User: The target is large ribosomal subunit protein bL12: MAKLTKKNFIDSLREMSLLEVKELVDGLKEEFGIDPNALFVSGSNQDNNKIQVEEKTEFSVIVKDFGDSSNKIPIIKTVKEITGFGLYDIQKLLNTPDAVIQEKISKEKAEEIKNKLELIGAVVEIQ

The starting minibinder is: SALRREIIRLAREAFEIRGEIEGFLREAEAGGRSEEEFQDIIDFILELQRELRETIAEIYRLMAELRALQ

Structure prediction before any mutation:
Amino acid sequence: MAKLTKKNFIDSLREMSLLEVKELVDGLKEEFGIDPNALFVSGSNQDNNKIQVEEKTEFSVIVKDFGDSSNKIPIIKTVKEITGFGLYDIQKLLNTPDAVIQEKISKEKAEEIKNKLELIGAVVEIQ
Amino acid sequence: SALRREIIRLAREAFEIRGEIEGFLREAEAGGRSEEEFQDIIDFILELQRELRETIAEIYRLMAELRALQ
């Protein structure tokens, strides 16, 4: 009973996502004549954050390593709590080397964030 | 035009969000996780679906703006 319910629920979520994207593709094709294959072009690059050297009254929290992929769920939850970012932006941060989680914060706040992230296995630097 | 480029940028973002949703769906199907972890994955999917809908709504709004400039 419970396993069948989970499978049906997952299938329903998948169908919703497919329908929403199909409607979008149809709309883009109608308005712009965009070939659906052109939308699947991969290769977008993320720009690295610039390192800014300022006085030590303001600090930044930089994540060097988000840790093992088996801890991905707690990492995402913790980063969301800290940043308030949407999950799309958090996933981009997870793929960014030397990700800047917060900047221009007090030393005390930076230490608090560092401790939270290190507890779940991330390697964190305060600059 | 800048408006057309922004619509294409958001469309790419929508497809990236959909890819993330599919990744979490596969994790939910795979099993071997605690009930708490399963619920967290479902919550992530639901939030990404909200973000997808918001992105699509913005695309449609910009398309309407583009038509109005005709």

What does the site look like?

Expert: The binder's two helices lie across a mostly helical surface. The target offers hydrophobic side chains, including Ile10, Leu13, Leu24, Phe32, Ile73, Leu87 and Tyr88, among charged ones such as Arg14 and Lys77. All structures and outcomes here come from computation, not measurement.

User: What happens in the first trial, with binder mutations I7M+Q49N?

Expert: Ile7 touches target Phe32, and Gln49 hydrogen-bonds to target Ser17 and the Leu13 backbone. The pair is predicted to be tolerated, leaving the start as the incumbent, the best design so far. Met7 keeps its contact, while the shorter Asn49 loses both bonds, which appear dispensable.

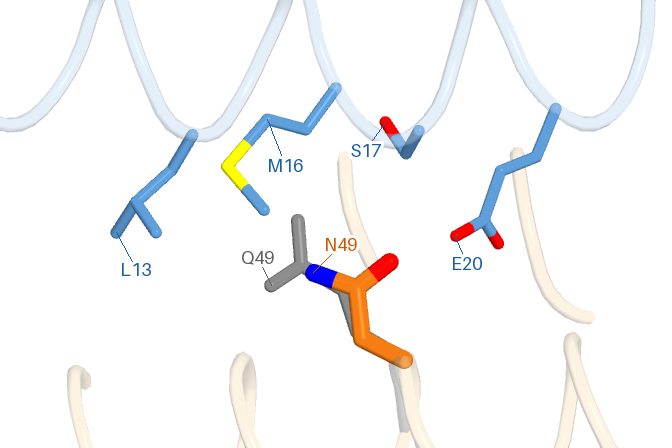
Q49N near target Leu13 and Ser17, with the old side chain gray, the new one orange and target residues blue. Throughout, dashed lines are the polar contacts of just the one model drawn; the text follows the consensus of the predictions, so the two can differ.

User: What about F44K?

Expert: Phe44 nestles among target Ile73, Ile76, Lys77 and Leu87. Lysine is predicted to be damaging. No reliable pose emerges, but a positive charge probably suits this greasy, lysine-flanked patch poorly.

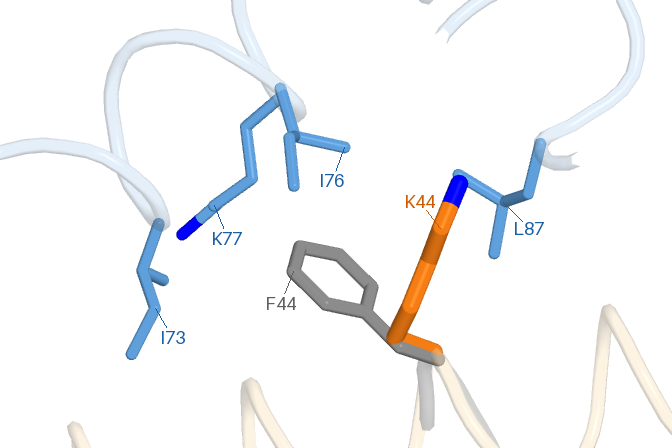
F44K laid onto the incumbent's pose, beside target Ile73, Ile76, Lys77 and Leu87.

User: And R18M+I59L?

Expert: Arg18 rests on target Val21, and Ile59 on target Leu24. Predicted binding is about the same, so the incumbent stays. Leu59 keeps its partner, and Met18 adds target Ser17 and Leu18 without evident benefit.

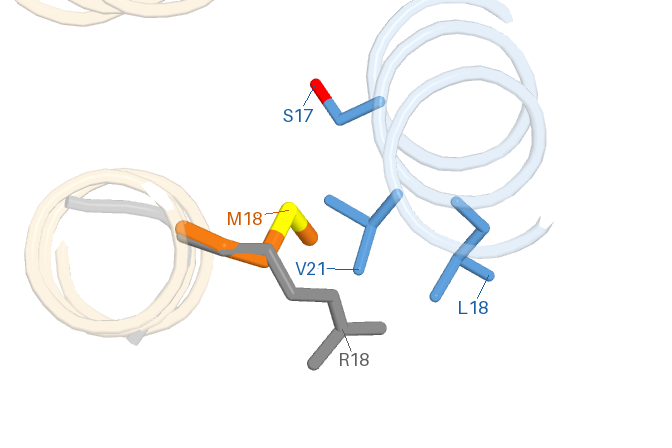
R18M beside target Ser17, Leu18 and Val21.

User: What does E20Q do?

Expert: Binder Glu20 lies against target Tyr88 and Gln91. The mutation is computed to be favorable and is carried forward. Gln20 touches the same residues, so contacts alone don't explain the gain. A neutral amide may be easier to bury partially than a carboxylate.

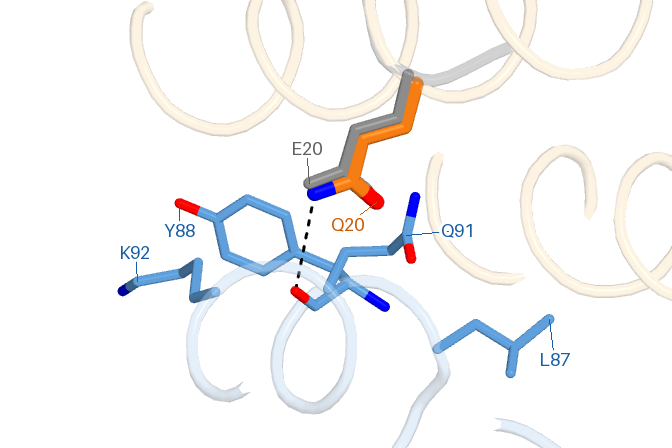
E20Q beside target Tyr88 and Gln91.

User: How does E13M+F15L fare?

Expert: Glu13 touches target Tyr88, while Phe15 meets target Val21, Val25, Leu39 and Phe40. This variant scores above the incumbent and replaces it. Met13 stays on Tyr88, Leu15 now meets target loop residues Pro36 and Asn37, and binder Glu16 gains a salt bridge to target Lys92. A better fit against the loop or the loss of a charge could be responsible, but neither mutation is isolated.

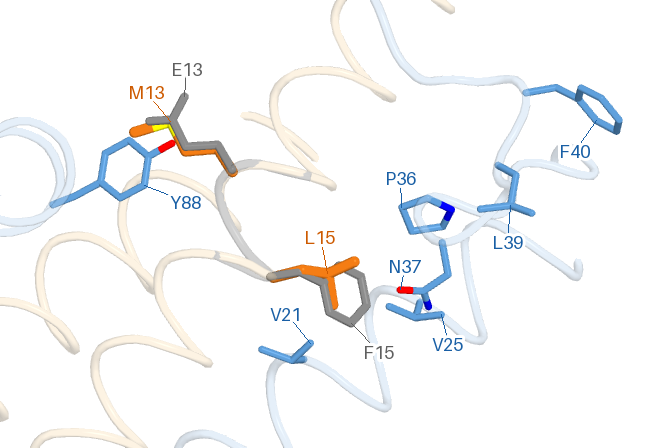
E13M+F15L with target Val21, Val25, Pro36, Asn37, Phe40 and Tyr88.

User: What about I59V+Y60R?

Expert: Both old residues contact target Leu24. The pair is computed to be neutral and is not kept. Val59 still reaches Leu24, and Arg60 forms a salt bridge with target Glu23, perhaps an even trade for the ring's packing.

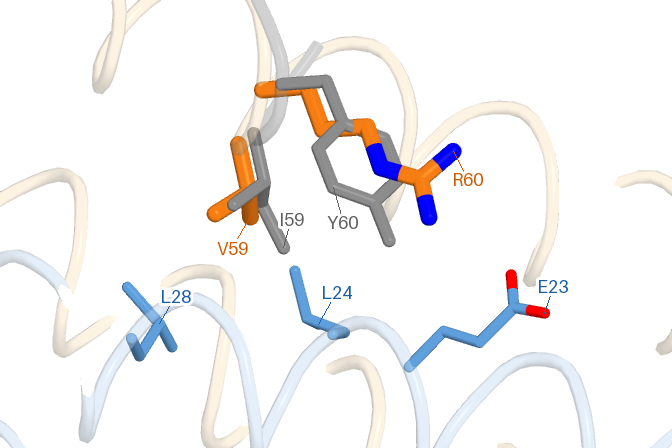
I59V+Y60R near target Glu23, Leu24 and Leu28.

User: And F24H+Q49A?

Expert: Phe24 sits against target Lys72, Ile76 and Gln91, and Gln49 bonds to target Leu13 and Ser17. Predicted binding is far weaker. His24 trades the packing for a hydrogen bond to Gln91, and Ala49 makes no lasting contact. Since losing Gln49's bonds is tolerated in the first trial, the polar ring at 24 is the likelier cause, though it is not tested alone.

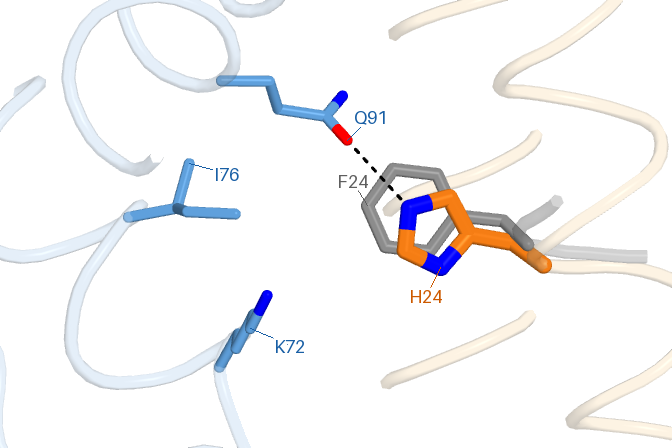
F24H among target Lys72, Ile76 and Gln91.

User: What does Q20L change?

Expert: Gln20 contacts target Tyr88 and Gln91. Leucine scores about level with it, so glutamine stays. Leu20 keeps both partners, suggesting that being uncharged matters more here than having an amide.

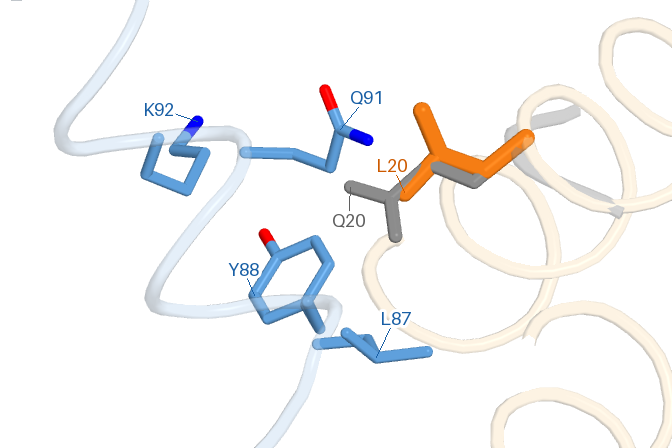
Q20L beside target Tyr88 and Gln91.

User: How about F44Y+L46E?

Expert: Phe44 occupies the patch around target Ile76, and Leu46 only grazes target Leu13. The pair is expected to hurt. Tyr44 remains in the patch but loses target Lys77, while Glu46 brushes target Phe9. Either the hydroxyl or the carboxylate could be costly beside nonpolar surface.

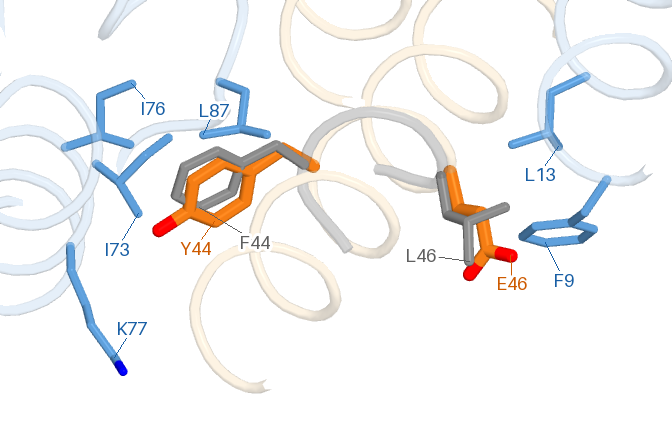
F44Y+L46E with target Phe9, Leu13, Ile73, Ile76, Lys77 and Leu87.

User: And R18H+R67K?

Expert: Arg18 touches target Val21, and Arg67 forms a salt bridge with target Glu31. Predicted binding hardly moves, and the incumbent stands. His18 also reaches target Ser17 and Leu18, while Lys67 preserves the bridge, so either positive side chain seems adequate at 67.

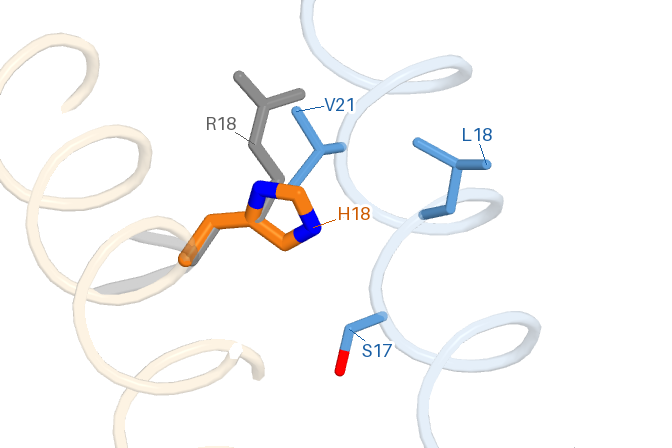
R18H beside target Ser17, Leu18 and Val21.

User: What happens with I17Y+I59L?

Expert: Ile17 leans on target Tyr88, and Ile59 on target Leu24. The variant scores below the incumbent. Both contacts persist, but binder Glu51 loses its hydrogen bonds to the target backbone at Leu87 and Tyr88. I59L is tolerated in an earlier pair, so the bulky Tyr17 is the likelier cause, perhaps by crowding that region.

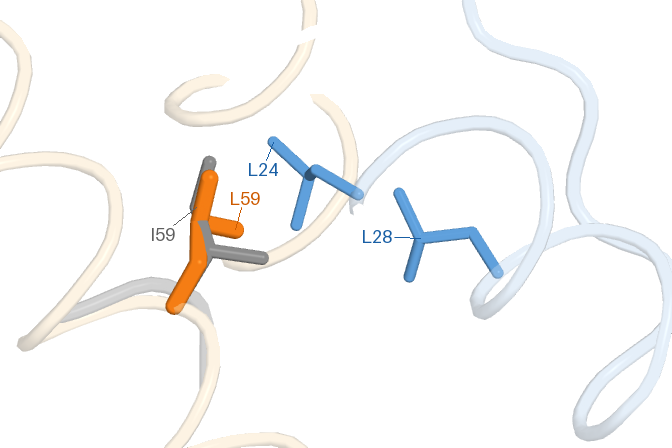
I59L near target Leu24 and Leu28.

User: What about I41L+I45A?

Expert: Ile41 contacts target Ile73, and Ile45 contacts target Leu13. The pair is predicted to be advantageous and joins the incumbent. Leu41 keeps Ile73, while Ala45 scarcely reaches Leu13. Elsewhere, binder Ile42 gains target Ile10, and binder Arg18 gains target Ser17 and Leu18, though some other contacts lapse. Less bulk may let the helices settle differently, but the credit cannot be divided.

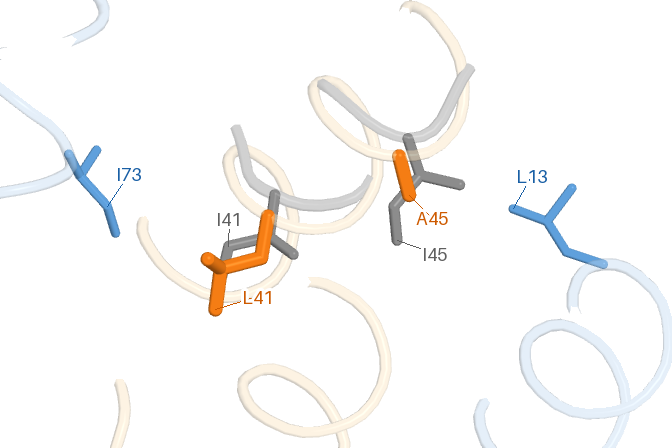
I41L+I45A with target Leu13 and Ile73.

User: And M13R+Y60E?

Expert: Met13 lies on target Tyr88, and Tyr60 on target Leu24. The pair is computed to be neutral and is set aside. Arg13 keeps Tyr88 and adds a salt bridge to target Asp89, while Glu60 has no stable partner. The added bridge brings no apparent net gain.

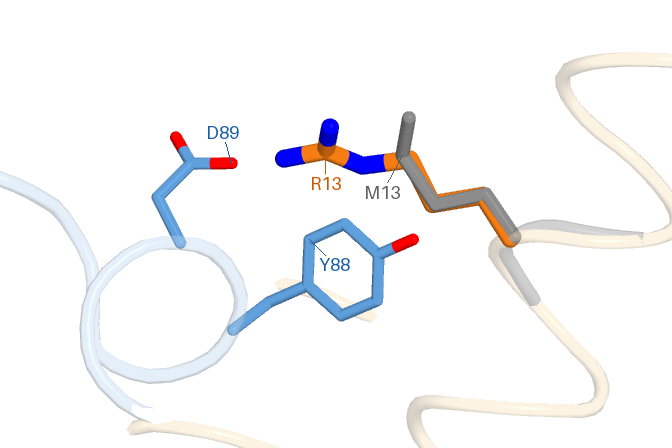
M13R beside target Tyr88 and Asp89.

User: What does Y60R do alone?

Expert: It replaces the ring touching target Leu24. The variant scores alongside the incumbent, which stays. Arg60 only skims target Glu23, but binder Ile56 picks up Leu24, possibly compensating.

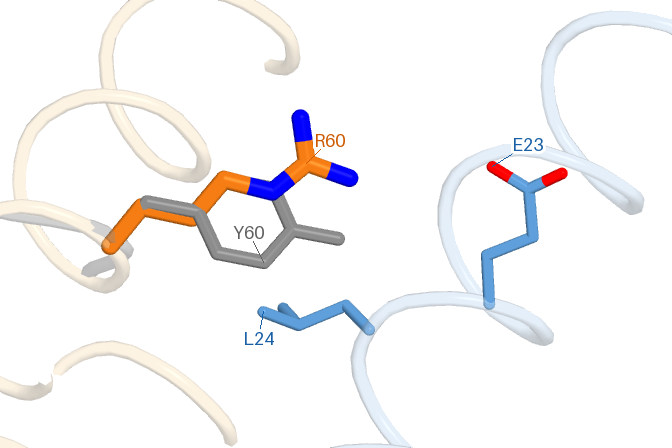
Y60R near target Glu23 and Leu24.

User: How does L46M+R50Q fare?

Expert: Leu46 now touches target Phe9 and Leu13, while Arg50 has no regular partner. The pair is predicted to be tolerated but is not adopted. Met46 retains Phe9 and Gln50 stays free, so another hydrophobic side chain seems acceptable at 46.

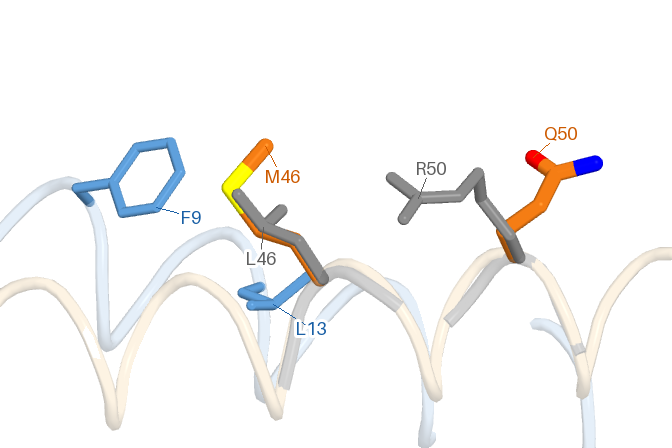
L46M+R50Q with target Phe9 and Leu13.

User: And Y60E alone?

Expert: Tyr60 again starts against target Leu24. Predicted binding is essentially unchanged, and tyrosine stays. Glu60 makes no persistent contact, suggesting that this position contributes little.

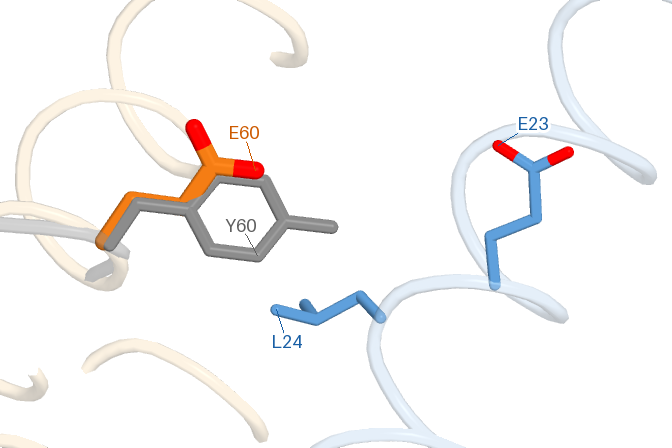
Y60E near target Glu23 and Leu24.

User: What about E37D?

Expert: Glu37 rests against target Ile73. The mutation is expected to make little difference and is not kept. Asp37 preserves both charge and contact, which probably explains why.

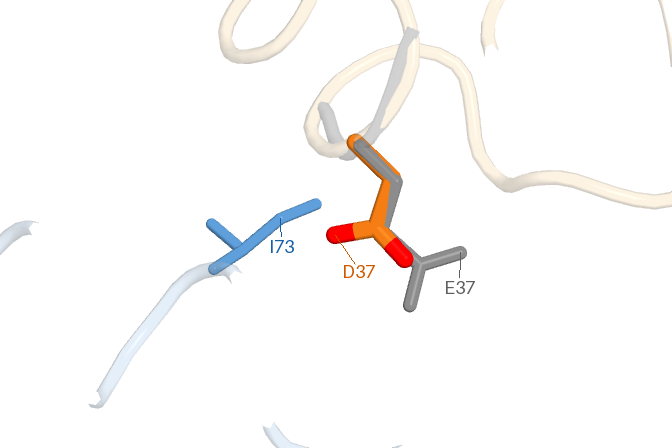
E37D beside target Ile73.

User: Which design is best overall?

Expert: The one carrying E13M+F15L+E20Q+I41L+I45A, which scores far above the start and has a confidently predicted interface: SALRREIIRLARMALEIRGQIEGFLREAEAGGRSEEEFQDLIDFALELQRELRETIAEIYRLMAELRALQ

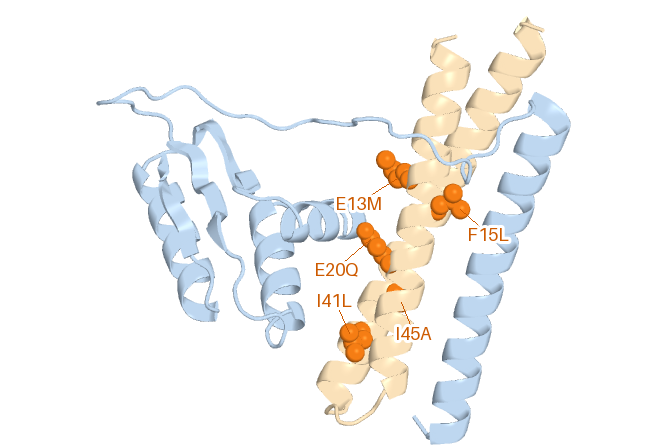
The final complex, with the target pale blue, the binder pale orange and side chains that differ from the start as orange spheres.

User: What does this target want from a binder?

Expert: The predictions favor phenylalanine at binder positions 24 and 44, on the patch around target Ile76, although only 44 is tested alone. Near target Tyr88, they favor an uncharged residue at 20 and isoleucine at 17, with binder Glu51 able to reach the target backbone. Met13 with Leu15, and Leu41 with a small Ala45, are favored as pairs in the binder.

Binder positions 7, 18, 37, 59, 60 and 67 appear more permissive, and new salt bridges from 13 or 60 bring no clear predicted gain. The changes to avoid are a positive charge at 44 and, judging from paired mutations, more polar rings at 24 or 44, an acid at 46 and a bulky aromatic at 17.